# Side-chain replacements in a minibinder against PduH

The target was the PduH protein from Mycobacteriaceae.

Target sequence: MSRDKGPTRPVIVVASVAAGPIEDAVLAGIEEEGVPFVVDRDVDRAEGADAAALARVAALRSPLGVGVGIDAAQGICVQPEKVADPMADLMSPPGAGAETARVLGHDAARICVGLPLKGAGRRGT

Starting minibinder sequence: SWKEFDFNRFLAGLEFVERKFGLTFPPVTRPWYEISDEELIRMLRHAKSKYLDALLEEHRRARGQ

Backbone model:
């Protein structure tokens, strides 16, 4: 049994460097969609990894194939395992705020279940 | 942590993808408590893969590629 391969249950993996309002908002968005998640604080040995790098590792560990990365600068990336390059609609730069973070949490879960993405409306709110 | 997956939202997602992208998934006729974690993961990954393929194709067309 591979312990380092991540969880075996159907969860999104959220690789987040620290607790805080941005993380709380992302998690609230996922929880509101009814998709389970785990927070992975045991993030990458390469300190300074950005949100996209964190999300890719998280996606590979997720049984659902969806990872979320939240880096030290509070940038956010939602990464489906199947998608090689990060999609701009699934990323947020540092400083975009909790409402944007919550929408990205919703969209991480919506990718898992096939619902329309909220951010794809091109009107961030 | 893991508790209960929202199975009704999963079913709604399948219906959305079928209508939006003209796809057909096998019907889900069993209740959630008869579906193992492994089977649920397979169903979700299959549906997500089809959804992502269609979404990426839609993005390509919007960019004129």
């Amino acid at each position: 049994m591979s312990r380092d391969k991540g969880p075996t249950r159907p969860v999104i993996v959220v690789a987040s460097v620290a607790a805080g309002p941005i993380e709380d908002a992302v998690l609230a968005g996922i929880e509101e969609e009814g998709v389970p998640f785990v927070v992975d604080r045991d993030v990458d040995r390469a300190e300074g990894a950005d949100a996209a790098a964190l999300a890719r590792v998280a996606a590979l560990r997720s049984p659902l194939g969806v990872g979320v990365g939240i880096d030290a600068a509070q940038g956010i990336c939602v990464q489906p395992e199947k998608v090689a390059d990060p999609m701009a609609d699934l990323m947020s730069p540092p400083g975009a705020g909790a409402e944007t973070a919550r929408v990205l949490g919703h969209d991480a879960a919506r990718i898992c279940v096939g619902l329309p993405l909220k951010g794809a409306g091109r009107r961030g709110t | 942590s893991w508790k209960e997956f929202d199975f009704n939202r999963f079913l709604a997602g399948l219906e959305f993808v079928e209508r939006k992208f003209g796809l057909t998934f096998p019907p889900v006729t069993r209740p959630w408590y008869e579906i193992s974690d492994e089977e649920l993961i397979r169903m979700l990954r299959h549906a997500k893969s089809k959804y992502l393929d269609a979404l990426l194709e839609e993005h390509r067309r919007a960019r004129g590629q």

Every structure and binding outcome described here came from computation, and none was measured by experiment.

## Side chains on the two binder helices

The first variant combined F to R at position 16, in helix 1, with S to W at position 49, in helix 2. It ranked worse than the starting sequence. Neither design could be placed on the target with confidence, so no contacts were available to explain the difference. One replacement exchanged an aromatic ring for a positive charge and the other added considerable bulk, but their effects could not be separated.

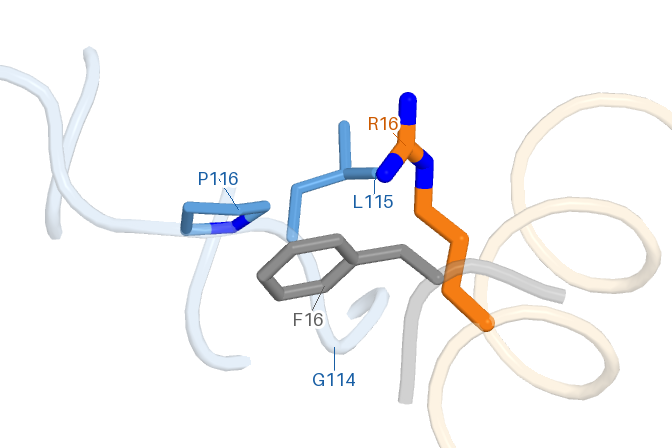
F to R at binder position 16, with the old side chain in gray, the new one in orange, and target residues G114, L115 and P116 in blue. These views use one predicted model apiece and draw its polar contacts as dashes; the text follows the consensus of the predictions, so the two can differ.

The replacement D to M at position 37, in helix 2, underperformed the parent sequence in silico. It exchanged a short acidic side chain for a flexible hydrophobic one. The binding mode remained uncertain, leaving the result without a structural explanation.

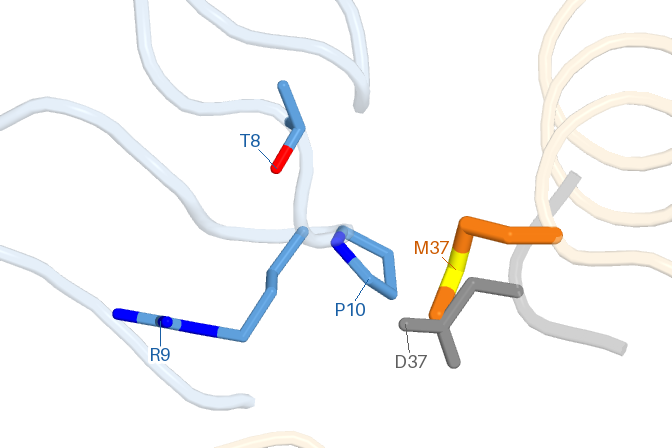
D to M at binder position 37, shown with target residues T8, R9 and P10.

Predicted affinity decreased with R to A at position 45, also in helix 2. Alanine lacks the reach, charge and hydrogen-bond donors of the arginine side chain. Any of these could have mattered, although neither complex was modelled reliably enough to say which.

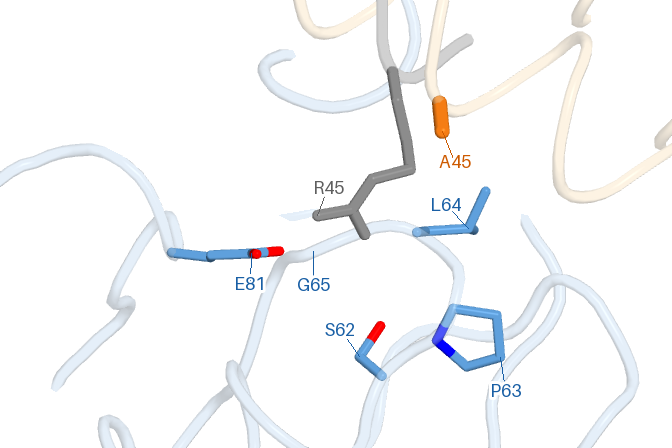
R to A at binder position 45, shown with target residues S62 to G65 and E81.

A variant carrying only F to L at position 16 was predicted to bind worse. Because leucine kept the hydrophobic character of the site, the result suggested that the size or flat shape of a ring was useful there. This inference was tentative, since the binder still had no dependable placement on the target.

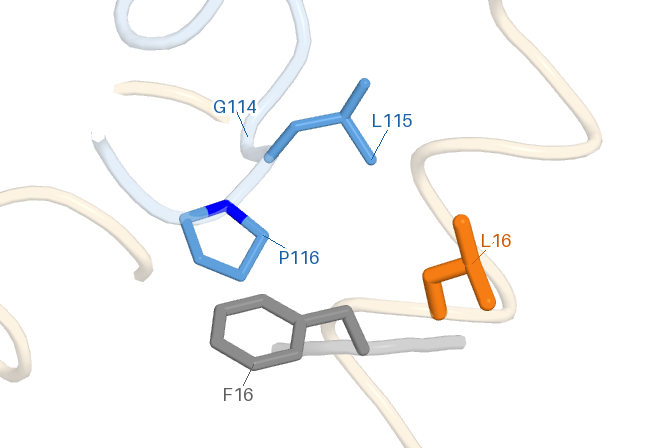
F to L at binder position 16, shown with target residues G114, L115 and P116.

With K to Q at position 48, in helix 2, the design ranked far better, and this variant became the parent sequence. The binder now adopted a well-defined position, in which its Q48 formed a hydrogen bond to the backbone of target L64 and rested against target I111. A neutral amide can both donate and accept hydrogen bonds, and it is less costly to bury than the charge of lysine. Glutamine therefore appeared to suit a site where the target presented backbone polar groups among hydrophobic side chains.

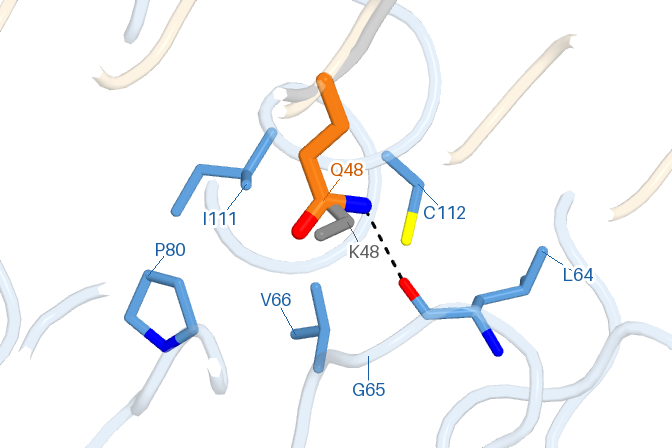
K to Q at binder position 48, shown with target residues L64, G65, V66, P80, I111 and C112.

## Contacts around target P10, P36 and I111

The next variant paired F to Y at position 5 with I to M at position 41, and it was predicted to bind far worse. In the parent sequence, F5 in helix 1 lay against target V35, P36 and V113, while I41 in helix 2 covered target P10 and P63. After the replacements, the complex was no longer modelled with confidence. A hydroxyl group may have been unwelcome on the first nonpolar patch, or methionine may have fitted the prolines less well, but neither change was tested alone.

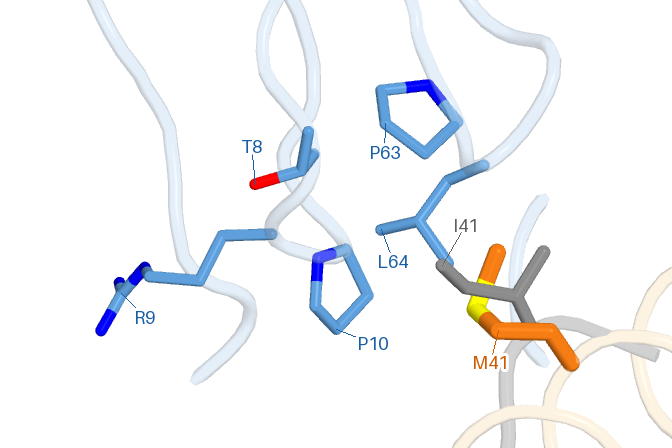
I to M at binder position 41, shown with target residues T8, R9, P10, P63 and L64.

Together, W to M at position 2 and L to M at position 52 were predicted to be harmful. Binder W2, at the start of helix 1, had leaned on target R9, whereas M2 found no consistent partner. In helix 2, M52 kept the contacts of L52 with target P80 and I111 but lost those with K82 and V83. Tryptophan offers a broad face to an arginine, and leucine is more compact than methionine, so reduced packing at either site could have accounted for the result.

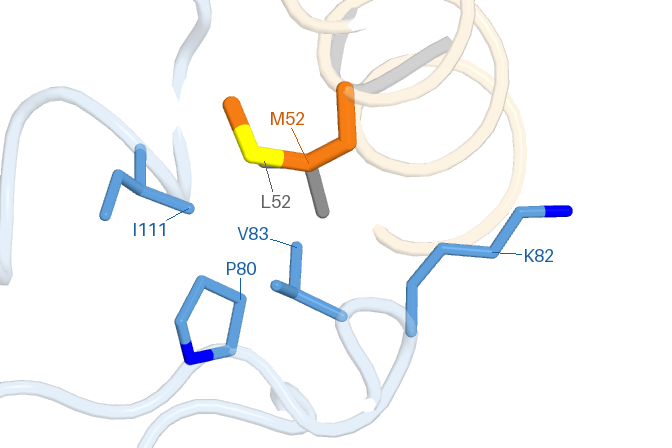
L to M at binder position 52, shown with target residues P80, K82, V83 and I111.

The single replacement F to R at position 5 ranked worse. The contacts of the phenyl ring with target V35, P36 and V113 gave way to a marginal contact with G34. Elsewhere, binder R9 gained a contact with target V113, but binder D6 lost its packing and backbone hydrogen bond with target G34, and binder L52 lost target V83. A charged side chain seemed poorly matched to this hydrophobic patch, and the disturbance extended to both helices.

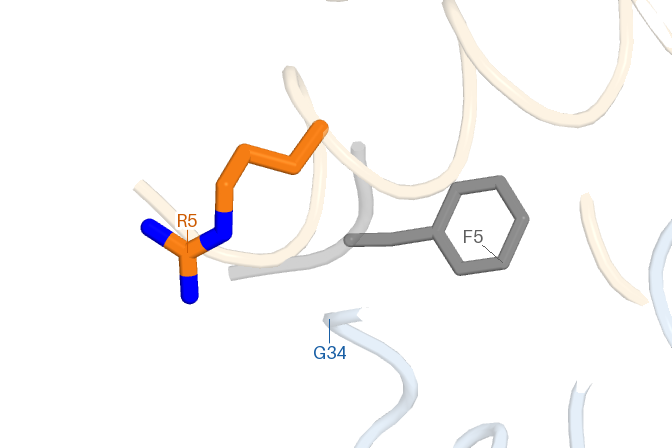
F to R at binder position 5, shown with target G34 and with the old binder laid onto the new pose.

Predicted affinity decreased sharply with Q to V at position 48. Binder Q48 had bonded to the backbone of target L64 and touched I111, whereas the valine variant could not be positioned reliably at all. The short, branched side chain of valine cannot form hydrogen bonds. Removing the original lysine charge was thus apparently insufficient, and the reach and polarity of glutamine probably mattered as well.

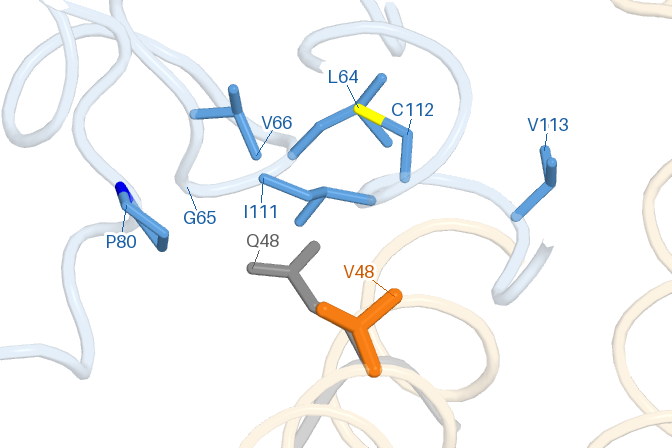
Q to V at binder position 48, shown with target residues L64 to V66, P80 and I111 to V113.

## Helix 1 near target E33 and V113

The variant with R to Y at position 9 underperformed in silico. Binder R9 had packed against target E33, forming a salt bridge with its side chain and a hydrogen bond with its backbone. Y9 retained only the packing. The replacement also removed a positive charge from the vicinity of target R110, but any relief from repulsion appeared to be outweighed by the loss of the polar interactions.

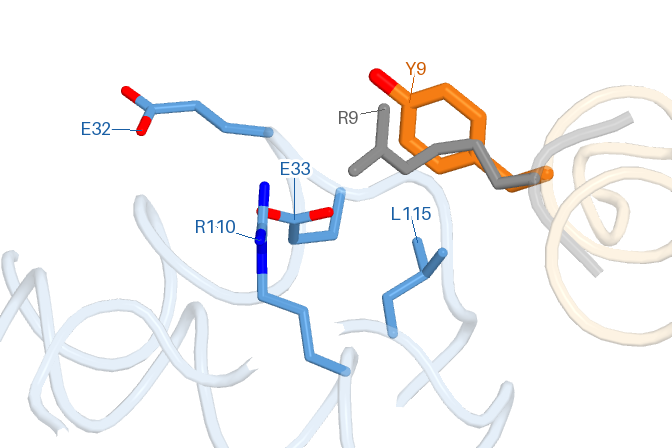
R to Y at binder position 9, shown with target residues E32, E33, R110 and L115.

After L to F at position 14, the binder was predicted to bind worse. Both side chains only grazed target V113. New interactions appeared elsewhere: binder W2 met target V11, binder Y51 bonded to the backbone of target L117, and binder L55 reached target M87. These gains did not explain the decline, and they illustrated that additional contacts need not make a better design.

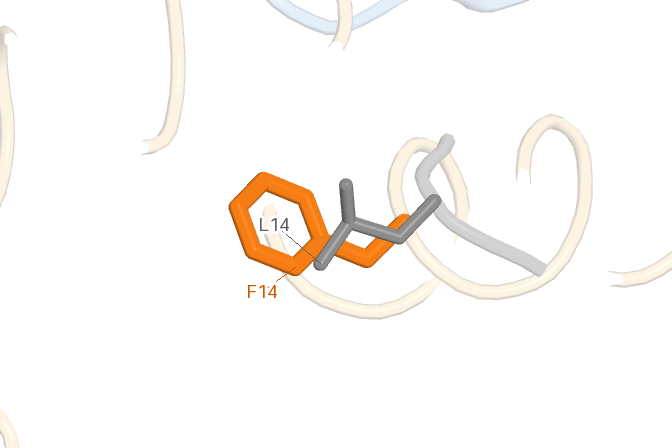
L to F at binder position 14, with no target residue close enough to be drawn.

## Helix 2 at target L64

The replacement L to I at position 44 produced a large increase in predicted affinity and was carried forward with Q48. Binder L44 had contacted target L64 and V113, while I44 contacted only L64. The two isomers have similar size and hydrophobicity and differ in where they branch. A subtle change in fit was possible, but the contacts did not account for so large an effect.

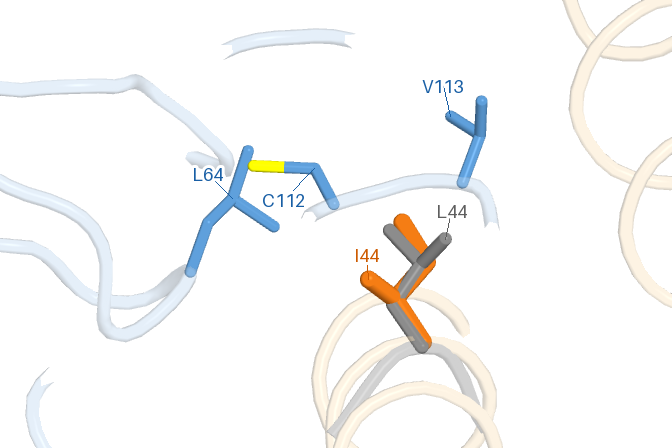
L to I at binder position 44, shown with target residues L64, C112 and V113.

On this new parent sequence, Q to L at position 48 ranked far worse. L48 lay against target I111 and C112 but could not make the hydrogen bond to the L64 backbone, and binder R45 lost its contact with target G65. Leucine is close to glutamine in size, so nonpolar packing seemed to be a poor substitute for the amide. Taken with lysine and valine, the result pointed to a need for a neutral side chain able to bond to the target backbone.

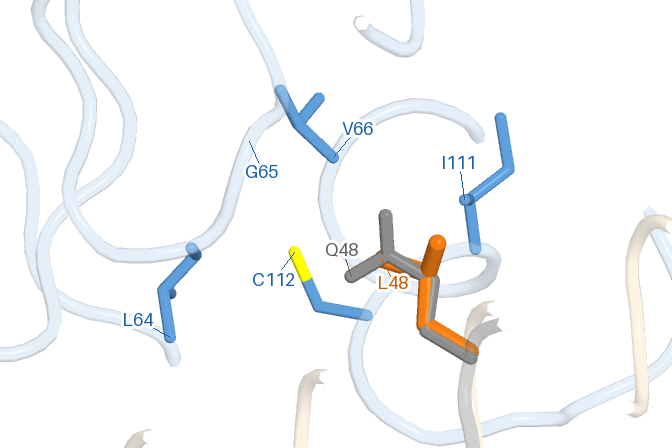
Q to L at binder position 48, shown with target residues L64, G65, V66, I111 and C112.

## The target loops around P36, V83 and L115

A variant combining D to L at position 6 with F to Y at position 16 outperformed the parent sequence in silico, and both replacements were kept. Binder D6 had touched target G34 and shared a backbone hydrogen bond with it, whereas L6 settled against target P10, V35 and P36. Y16 preserved the contacts of F16 with target L115 and P116.

Nearby contacts in helix 1 also changed. Binder W2 gained target P10 and P36, and binder R9 gained V113, while binder F5 lost V35, P36 and V113. Leucine appeared to take over part of the hydrophobic surface previously covered by F5. This offered a plausible explanation, although the improvement could not be assigned to either replacement alone.

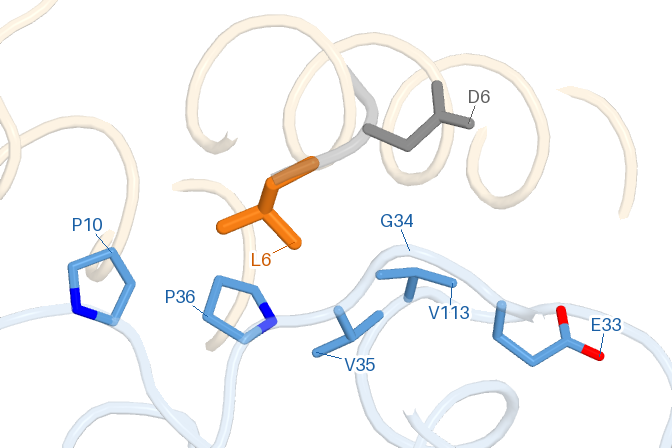
D to L at binder position 6, shown with target residues P10, E33 to P36 and V113.

The replacement L to M at position 56 was predicted to be harmless, ranking about level with the parent sequence, and was not retained. Binder L56 had made glancing contacts with target V83 and M87, while M56 sat more firmly against V83. This peripheral site on helix 2 seemed to accept either hydrophobic side chain.

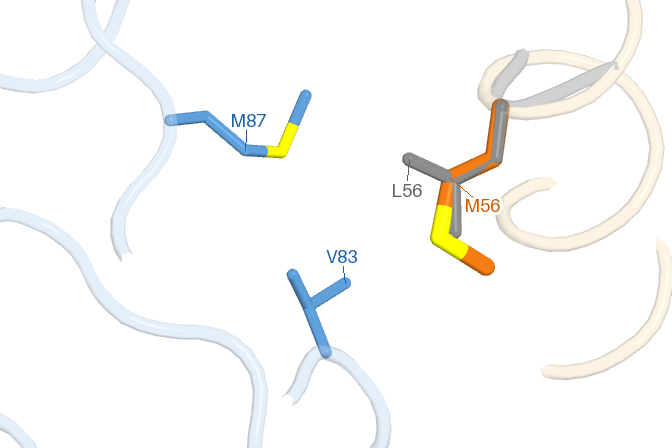
L to M at binder position 56, shown with target residues V83 and M87.

When G to V at position 13 was combined with Y to W at position 51, predicted affinity decreased greatly. Binder V13 pressed against target V113, G114 and L115, which glycine had scarcely reached. Binder W51 kept the contact of Y51 with target G114, but it bonded to the backbone of I111 instead of L115 and also packed against I111. Binder R9 lost target V113 and binder Y16 lost target L115, although binder L56 gained V83. Added bulk at either position may have displaced neighboring side chains from this loop.

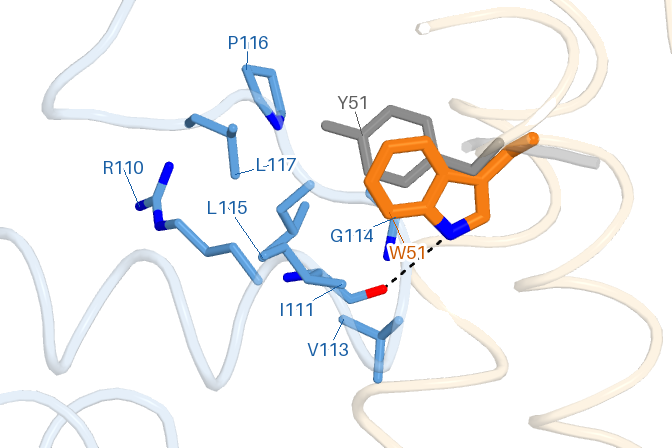
Y to W at binder position 51, shown with target residues R110, I111 and V113 to L117.

Tested alone, G to S at position 13 ranked worse. Serine turned the light contacts with target V113, G114 and L115 into closer packing and added a hydrogen bond to the V113 backbone. Binder Q48 gained a contact with target C112, but binder R9 again lost V113. Both variants at position 13 were consistent with helix 1 passing so near the target loop that even a small side chain carried a cost.

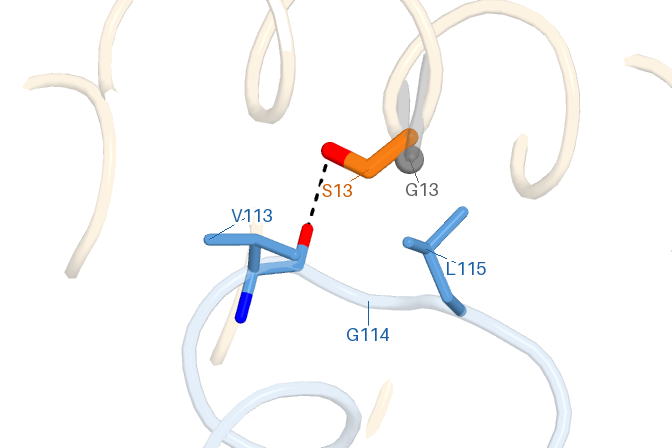
G to S at binder position 13, shown with target residues V113, G114 and L115.

The replacement Y to Q at position 51 was predicted to be harmful. Q51 still touched target G114, but the hydrogen bond to the backbone of target L115 disappeared. That bond had also been absent with tryptophan, which suggested that the long, rigid tyrosine side chain placed its polar group where the other two could not.

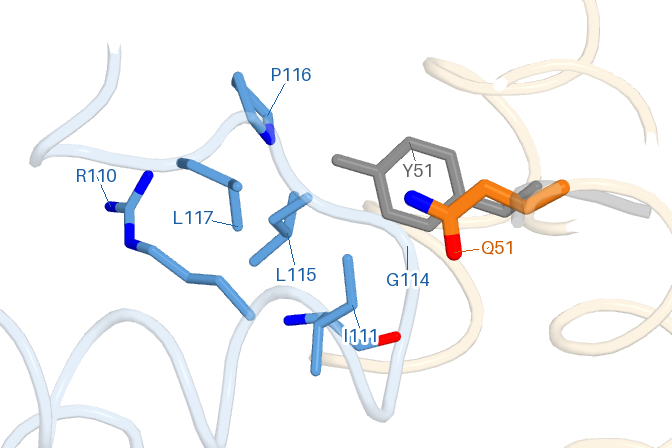
Y to Q at binder position 51, shown with target residues R110, I111 and G114 to L117.

With I to M at position 44, predicted affinity was essentially unchanged, and isoleucine was kept. M44 maintained the contact with target L64 and extended to C112 and V113. Binder Q48 and L52 gained contacts with target I111, and binder L56 with M87, but Q48 lost a hydrogen bond that it made in the parent sequence to the backbone of target C112. The extra packing may have offset that loss. Because methionine is unbranched and touched V113, neither branching nor avoidance of V113 readily explained the earlier advantage of isoleucine over leucine.

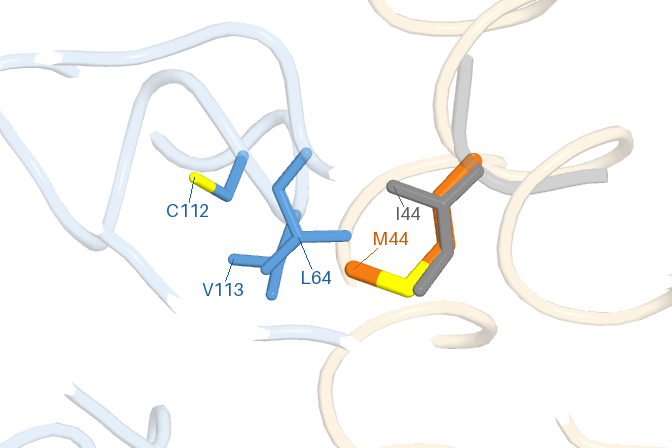
I to M at binder position 44, shown with target residues L64, C112 and V113.

## The interface as a whole

The best design overall carried D to L at position 6, F to Y at position 16, L to I at position 44 and K to Q at position 48. It ranked far better than the starting sequence, and its interface was modelled with confidence.

Final minibinder sequence: SWKEFLFNRFLAGLEYVERKFGLTFPPVTRPWYEISDEELIRMIRHAQSKYLDALLEEHRRARGQ

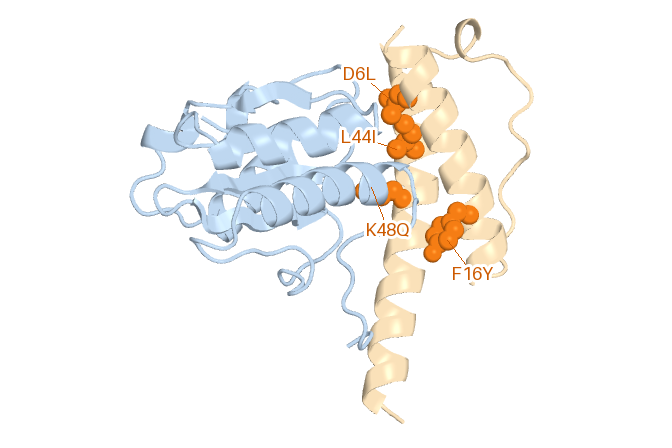
The whole final complex, with the target in pale blue, the binder in pale orange and the side chains that differ from the start as orange spheres.

The predictions favored a binder that combined hydrogen bonds to the target backbone with closely fitted hydrophobic packing. On helix 2, the clearest preference was for glutamine at position 48, which bonded to the backbones of target L64 and C112. Position 44 favored isoleucine or methionine against target L64, and position 51 favored tyrosine, which reached the backbone of target L115. Binder I41 covered target P10 and P63, and binder L52 covered P80, K82 and V83. Polar contacts completed this face: binder R45 bonded to the backbone of target P63 and formed a salt bridge with E81, while binder S49 and D53 engaged target K82. The separate contributions of positions 41, 49, 52 and 53 were not established.

On helix 1, the predictions favored arginine at position 9, opposite target E33, glycine at position 13, beside the target loop at G114, and an aromatic ring at position 16, against target L115 and P116. Hydrophobic W2 and L6 covered the surface around target P10 and P36, although both positions were changed only in paired variants.

The predictions disfavored lysine or the nonpolar valine and leucine at position 48, leucine at position 44, arginine at position 5, and added bulk at positions 13 and 14. Replacements that gave up the side-chain hydrogen bonds of binder R9, Q48 or Y51 altogether ranked worse, even when the new side chain still packed against the target.